Student: A leucine sits on a helical face of our target, a thioredoxin-like fold domain-containing protein from the Patescibacteria group.

The target reads: MRIQLYDRGTPQGKLMFANIEAICQRLQIDYDPEYIQDMNRVYSMGLQGKTILLINNKVALIDKYPPLRELEALISDYIK

The starting nanobody reads: QVQLQESGGGLVQAGDSLRLSCAASGRTISEYNMGWFRQAPGKEREFVAASVFTSSYADSVKGRFTISRNNAKNTVYLQMNSLKPEDTAVYYCVAGRGYDSDDDDSDDIKIYWGQGTQVTVSS

This is the structural model for those sequences.
Amino acid sequence: MRIQLYDRGTPQGKLMFANIEAICQRLQIDYDPEYIQDMNRVYSMGLQGKTILLINNKVALIDKYPPLRELEALISDYIK
Amino acid sequence: QVQLQESGGGLVQAGDSLRLSCAASGRTISEYNMGWFRQAPGKEREFVAASVFTSSYADSVKGRFTISRNNAKNTVYLQMNSLKPEDTAVYYCVAGRGYDSDDDDSDDIKIYWGQGTQVTVSS
Repeated sequence: MRIQLYDRGTPQGKLMFANIEAICQRLQIDYDPEYIQDMNRVYSMGLQGKTILLINNKVALIDKYPPLRELEALISDYIK
Repeated sequence: QVQLQESGGGLVQAGDSLRLSCAASGRTISEYNMGWFRQAPGKEREFVAASVFTSSYADSVKGRFTISRNNAKNTVYLQMNSLKPEDTAVYYCVAGRGYDSDDDDSDDIKIYWGQGTQVTVSS
């Protein structure tokens, strides 16, 4: 499972990425999540947003910052 | 409406240690992302550390800084070891709270900032 957070270094994105790292460690996800500040790839896919979460190359969130419990549930759904 | 007050900043020599404290009031911190950002003069604010149920660090401070919290005292700490002149900055405590999808439609992200405490590291 590949988790990528595209964000240009906003405080919100940095805090969300810390949540993602903690969730991945708790769920024992083998592939480390990536924090990517270069937005060019997601814009070339036709996406717009300040913070964009991709899971397995599919959009999971755009400009949404769910609470820890909801973010963990979202990521957990991709395990199965 | 959580209020955050940092303390423990000061002037130290390179190689010294310093412990910052962040006392929270108005809300309990137990379900918040607690973290630290810093801002050096003329630079952008940068991430330092965050505490969720595990700890996260910027690469530049890994192995030197430790974030911890005491939920019973509603307080977050940043232990800073092996300080370098490039660590000189105003350090801000932050409390982050996400909202579910019903609340998260606005551009306003609920991040609460302290007023900052100055850390100065001389060579």

How does it meet that leucine?

Tutor: Its framework Phe37 and CDR3 Ile111 touch the target's Leu15, numbering sequentially along each chain. CDR2 lies farther along that helix, and CDR3 also reaches the target's Tyr65. Every structure and binding outcome here is computed, with no measured affinity behind it.

Student: The first mutant has tryptophan in place of CDR1 Asn33, which hydrogen-bonds to the target's Asn19, and leucine in place of CDR2 Ala50, which grazes its Ala18. Stronger binder, weaker binder, or no change?

Tutor: Weaker, as predicted, with no reliable placement on the target. Two larger side chains may crowd the helix.

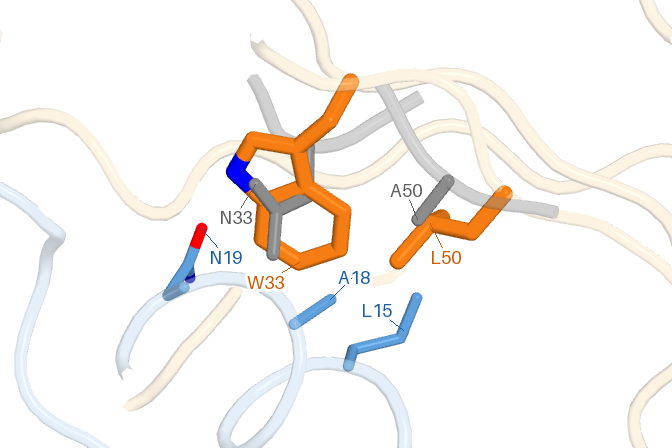
Tryptophan at 33 and leucine at 50 near Leu15, Ala18 and Asn19, with old side chains gray, new ones orange and target residues blue. Here and below, any dashes link polar atoms that lie close in one sampled model; the text goes by what most predictions agree on, which may be fewer bonds.

Student: In CDR2, Val52 touches the target's Ala18, Ala22 and Leu68, while Ser56 touches Ala18 and hydrogen-bonds to Glu21. Could proline in place of Val52 and asparagine in place of Ser56 tighten the hold?

Tutor: No, the predicted hold is looser and the pose uncertain. Proline may distort the loop, but either mutation could be responsible.

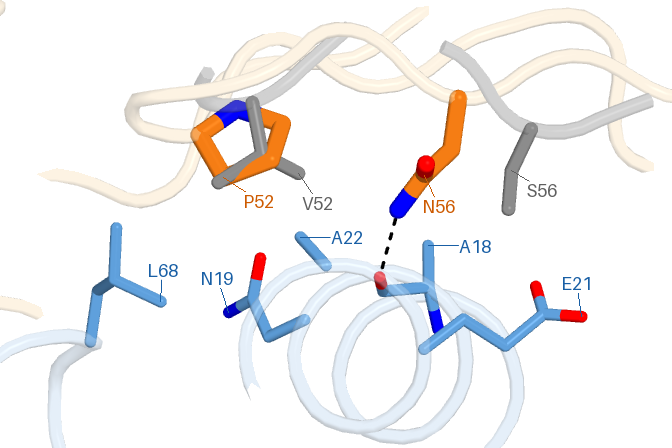
Proline at 52 and asparagine at 56 near the target's Ala18, Glu21, Ala22 and Leu68.

Student: CDR2 Phe53 rests on the target's Ala22, Ile23, Arg26 and Leu68. Does isoleucine in place of Phe53, again with asparagine in place of Ser56, weaken binding?

Tutor: Yes, in the prediction, which again finds no dependable pose. Isoleucine may cover less than the ring, though the asparagine is also suspect.

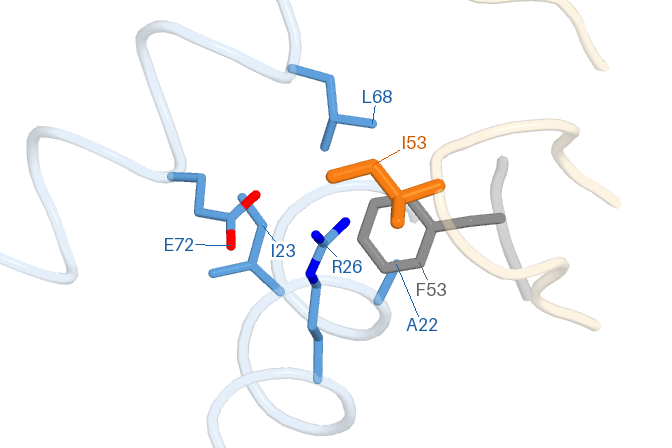
Isoleucine at 53 near the target's Ala22, Ile23, Arg26 and Leu68.

Student: In CDR3, Tyr99 brushes the target's Tyr65, Pro67 and Glu70, and Asp100 sits near the like charge of Glu70. Does proline in place of both bring stronger binding?

Tutor: No, modelled binding weakens and the placement is doubtful. Consecutive prolines may restrict the loop too much.

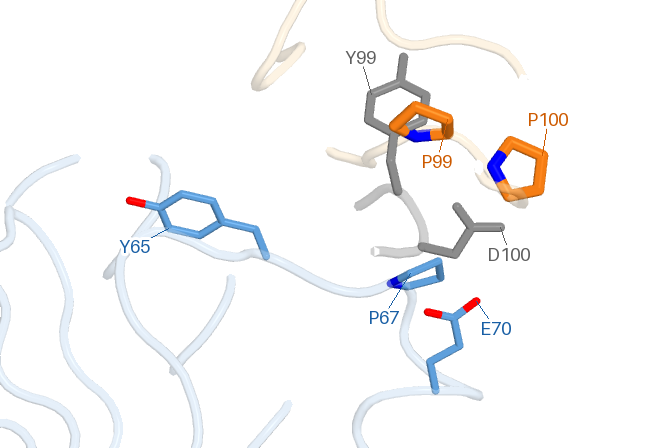
Prolines at 99 and 100, laid onto the earlier pose, near the target's Tyr65, Pro67 and Glu70.

Student: With only leucine in place of Asp100, that neighbor of the target's Glu70, would binding stay the same?

Tutor: No, it is predicted to decrease, with no trustworthy pose. Removing the like charge is apparently not enough, and leucine may suit these polar surroundings poorly.

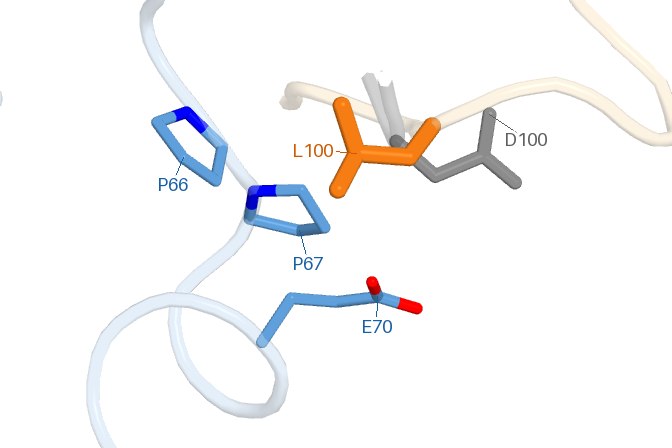
Leucine at 100 near the target's Pro66, Pro67 and Glu70.

Student: Take valine in place of Asn33, the hydrogen-bond partner of the target's Asn19. Stronger, weaker, or unchanged?

Tutor: Much stronger by prediction, so this becomes the working design. Val33 packs against the target's Leu15, while the binder's Thr54 settles against Gln25 and its Phe53 leaves Ile23. Covering leucine with a compact nonpolar group probably outweighs a hydrogen bond that water could equally supply.

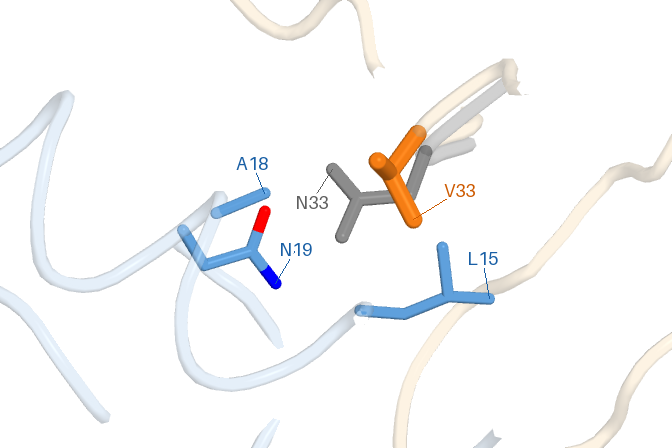
Valine at 33 near the target's Leu15, Ala18 and Asn19.

Student: Phe53 now touches the target's Ala22, Arg26 and Leu68, and Tyr99 shares a backbone hydrogen bond with its Tyr65. Could tyrosine in place of Phe53 and tryptophan in place of Tyr99 grip more tightly?

Tutor: No, the computed grip loosens. Tyr53 adds a hydrogen bond to the target's Glu72, and Trp99 keeps the backbone bond and leans on Tyr65. These gains leave the decline unexplained.

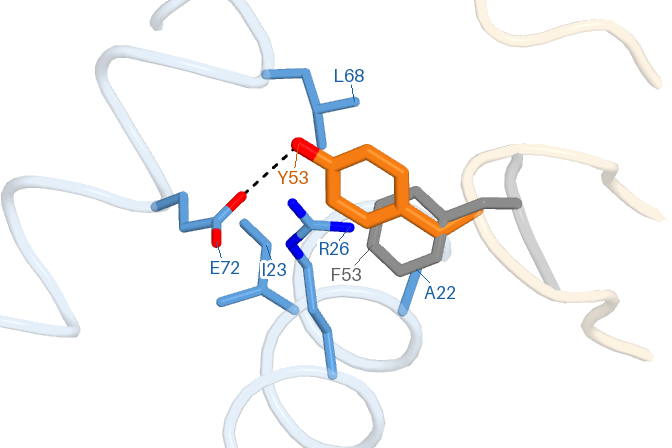
Tyrosine at 53 near the target's Ala22, Arg26, Leu68 and Glu72.

Student: Ser56 touches the target's Ala18 and bonds to its Glu21. Does tryptophan in place of Ser56 weaken binding?

Tutor: No, it strengthens predicted binding and joins the working design. Trp56 spreads across the target's Lys14, Phe17, Ala18, Glu21 and Tyr35. The broad ring likely buries aromatic surface and side-chain carbons beyond serine's reach.

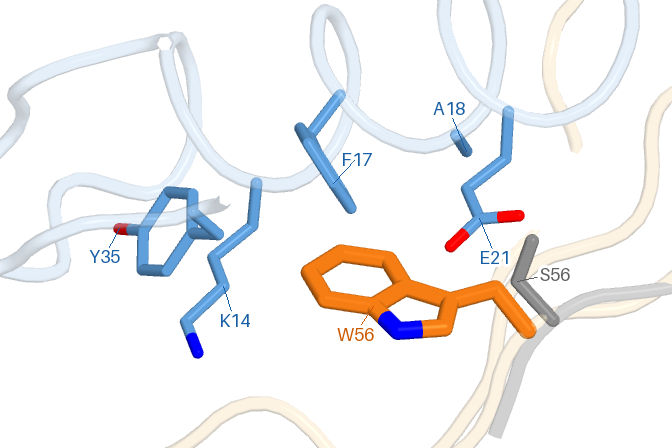
Tryptophan at 56 near the target's Lys14, Phe17, Ala18, Glu21 and Tyr35.

Student: Asp100 still faces the target's Glu70. Does asparagine in place of Asp100 bind more strongly than the working design?

Tutor: No, predicted binding about matches, so aspartate stays. Asn100 touches and hydrogen-bonds to Glu70, but water and salt may mute both that bond and the earlier repulsion.

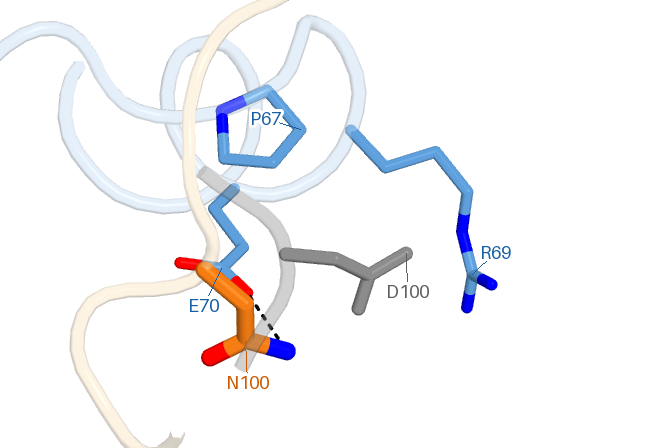
Asparagine at 100 near the target's Pro67, Arg69 and Glu70.

Student: Trp56 covers the target's patch around Phe17, and CDR3 Gly98 skims its Tyr65, Pro66 and Pro67. With asparagine in place of Trp56 and alanine in place of Gly98, would binding hold steady?

Tutor: No, it is expected to fall sharply. Asn56 keeps only the target's Ala18 and a bond to Glu21. Ala98 gains a backbone bond to Leu68, but the binder's Val33 loses Leu15 and its Tyr99 loses the Tyr65 bond. Removing the ring probably hurts, though alanine may contribute.

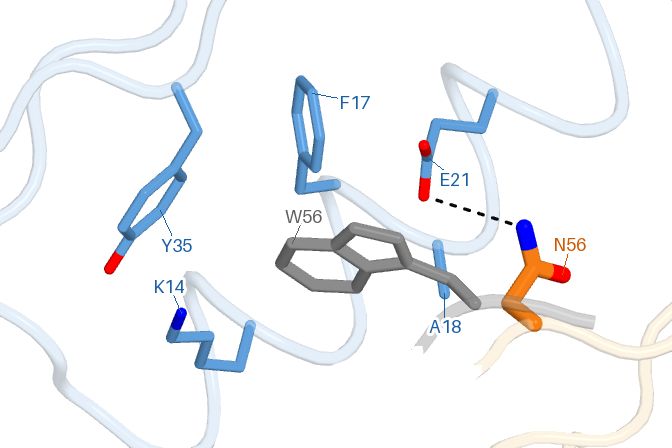
Asparagine at 56 near the target's Lys14, Phe17, Ala18, Glu21 and Tyr35.

Student: CDR3 Gly96 hardly reaches the target's Leu15, and Asp100 is beside its Glu70. Where would you sort serine in place of Gly96 with tyrosine in place of Asp100?

Tutor: Under no real predicted change, so neither is kept. Ser96 only grazes Leu15, and Tyr100 only grazes Glu70. A new salt bridge from the binder's Glu31 to the target's Arg69 brings no evident net benefit.

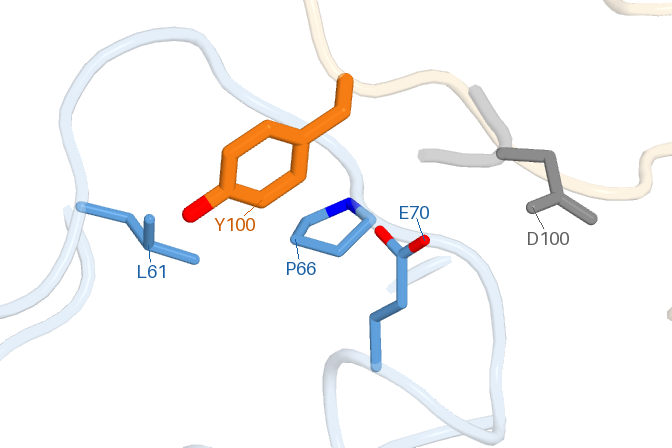
Tyrosine at 100, with the old binder laid onto the new pose, near the target's Leu61, Pro66 and Glu70.

Student: Tyr99 bonds backbone to backbone with the target's Tyr65. Could glutamine in place of Tyr99 tighten the hold?

Tutor: No, the modelled hold stays similar, and tyrosine remains. Gln99 makes the same bond, which presumably needs no aromatic ring.

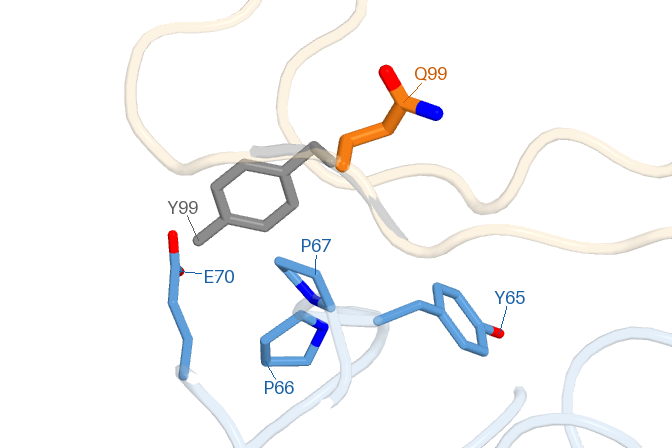
Glutamine at 99 near the target's Tyr65, Pro66, Pro67 and Glu70.

Student: Val52 nestles against the target's Ala18, Ala22 and Leu68. Does isoleucine in place of Val52 weaken binding?

Tutor: Yes, the prediction says it does. Ile52 retains only Leu68. The extra carbon seems to spoil a close fit against the two alanines.

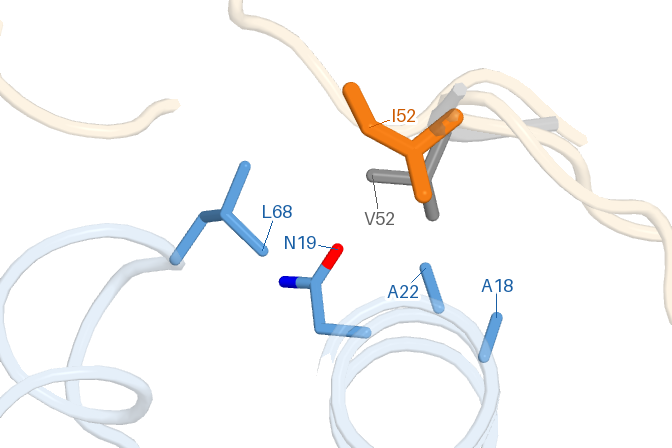
Isoleucine at 52 near the target's Ala18, Asn19, Ala22 and Leu68.

Student: Gly96 is just within reach of the target's Leu15, and CDR3 Ser101 hydrogen-bonds to its Glu70 through backbone and side chain. Does tryptophan in place of Gly96 with threonine in place of Ser101 improve binding?

Tutor: Yes, stronger binding is predicted, and both enter the working design. Trp96 lies against the target's Leu15, Met16 and Tyr65, while Thr101 scarcely meets Glu70. The binder's Phe37 also picks up Leu15, and its Ile109 leaves Gln12. Filling a nonpolar gap is the likely gain, although neither mutation is isolated.

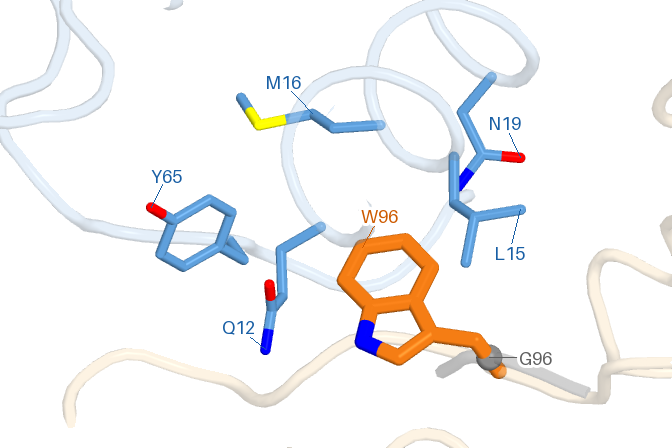
Tryptophan at 96 near the target's Gln12, Leu15, Met16, Asn19 and Tyr65.

Student: Val33 touches the target's Leu15, and Phe53 its Ala22, Arg26 and Leu68. Would serine in place of Val33 and tryptophan in place of Phe53 leave binding the same?

Tutor: No, computed binding drops steeply. Ser33 trades Leu15 for a hydrogen bond to the target's Asn19. Trp53 adds Ile23 and Glu72, while the binder's Trp96 loses Tyr65. Returning to a polar residue at 33 plausibly explains part of the drop.

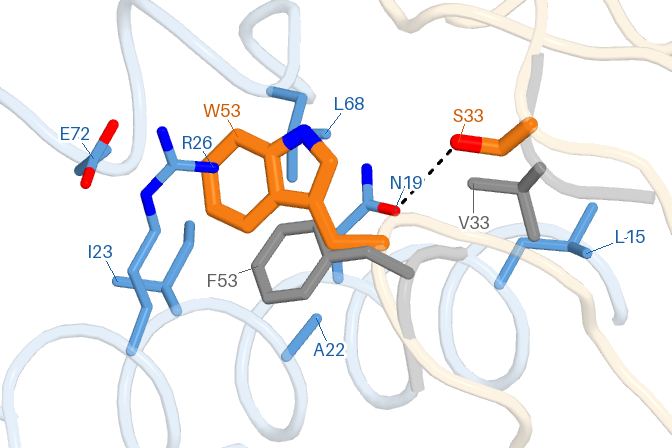
Serine at 33 and tryptophan at 53 near the target's Leu15, Asn19, Ala22, Arg26 and Leu68.

Student: Next comes tryptophan in place of Phe53, from that same patch, with methionine in place of CDR3 Ile109, which now has no lasting contact. Stronger, weaker, or neither?

Tutor: Weaker, by prediction. Trp53 adds the target's Ile23 and a hydrogen bond to the Ala22 backbone, and Met109 finds no steady partner. The contacts offer no clear cause.

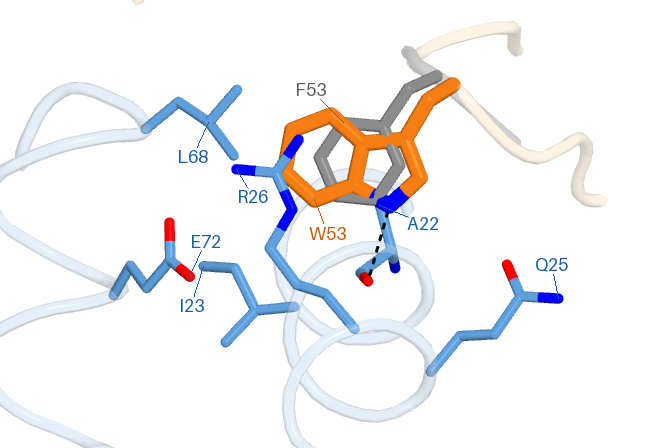
Tryptophan at 53 near the target's Ala22, Ile23, Arg26 and Leu68.

Student: Could tryptophan in place of Phe53 alone hold the target's Ala22, Arg26 and Leu68 patch more tightly?

Tutor: No, the expected hold is looser, although Trp53 keeps all three and bonds to the Ala22 backbone. The larger ring may simply fit less comfortably. The steeper fall with Ser33 suggests that serine has its own cost.

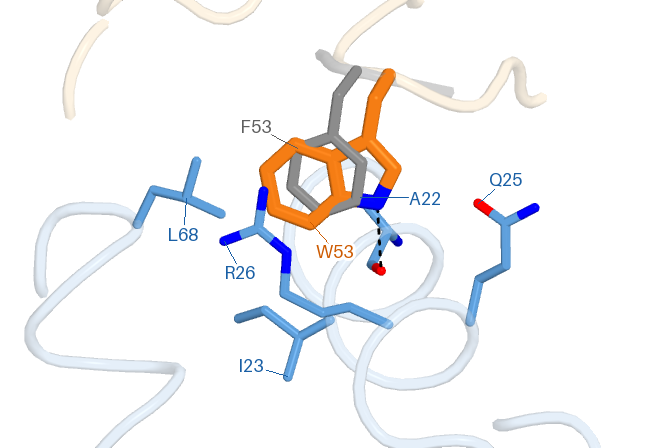
Tryptophan at 53 near the target's Ala22, Gln25, Arg26 and Leu68.

Student: Pair tryptophan in place of Phe53 on that patch with threonine in place of CDR2 Ser55, which makes no consistent contact. Does that weaken binding?

Tutor: Yes, greatly, in the model. Trp53 again adds the target's Ile23 and the Ala22 bond, Thr55 stays unengaged, and the binder's Trp56 loses Glu21. Since tryptophan alone costs less, the branched threonine may disturb the loop.

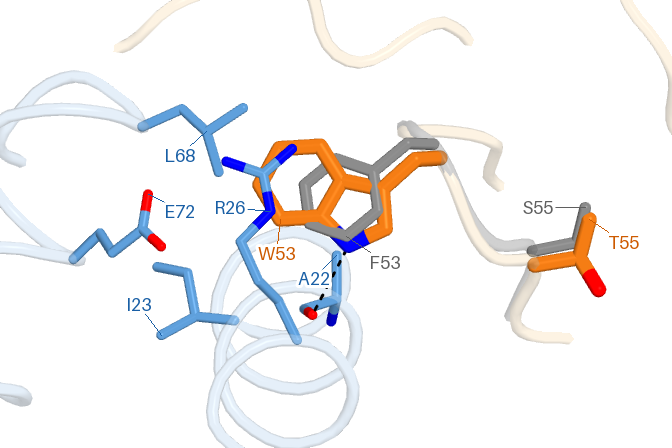
Tryptophan at 53 and threonine at 55, with the target's Ala22, Ile23, Arg26 and Leu68.

Student: CDR2 Thr54 rests on the target's Ala22 and Gln25. Does valine in place of Thr54 give stronger binding?

Tutor: No, predicted binding weakens, though Val54 touches the same residues. The shapes are alike, so the hydroxyl probably matters, perhaps for bonding to water or Gln25.

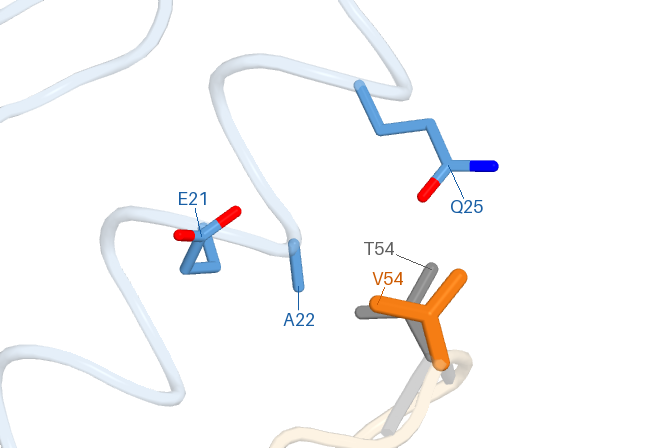
Valine at 54 near the target's Glu21, Ala22 and Gln25.

Student: Which design is best overall?

Tutor: The one carrying Val33, Trp56, Trp96 and Thr101. It is predicted to bind far better than the start, with a confidently modelled interface.

Its sequence is: QVQLQESGGGLVQAGDSLRLSCAASGRTISEYVMGWFRQAPGKEREFVAASVFTSWYADSVKGRFTISRNNAKNTVYLQMNSLKPEDTAVYYCVAWRGYDTDDDDSDDIKIYWGQGTQVTVSS

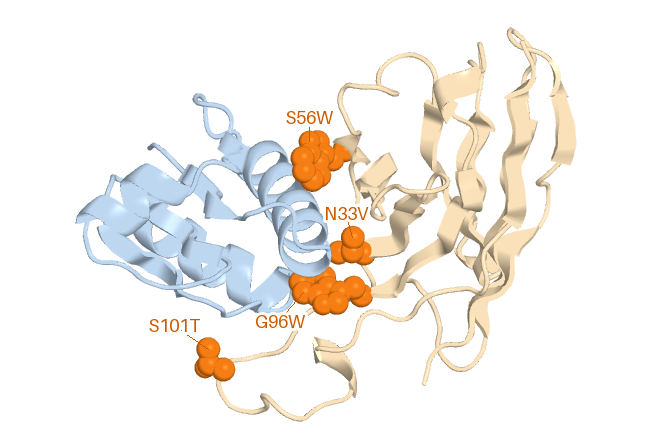
The final complex, target pale blue and binder pale orange, with side chains that differ from the start as orange spheres.

Student: So what does this target want from a binder?

Tutor: The predictions favor nonpolar cover for the target's Leu15, from a compact valine at binder position 33 and probably a large ring at 96, alongside Phe37, Val94 and Ile111. They favor tryptophan at 56 over the target's Phe17 and Tyr35. Around its Ala22, they prefer the existing fit of Val52, Phe53 and Thr54. The binder's framework residues Phe47 and Trp113 cover the target's Lys14 and Pro11, and position 99 supplies a backbone bond with either tyrosine or glutamine.

They argue against extra bulk at 52 or 53, losing the hydroxyl at 54 and, less certainly, a polar residue at 33, branching at 55 or prolines in these loops. Relieving the like charge near the target's Glu70 brings no predicted gain, and added hydrogen bonds appear to count for less than well-fitted nonpolar packing.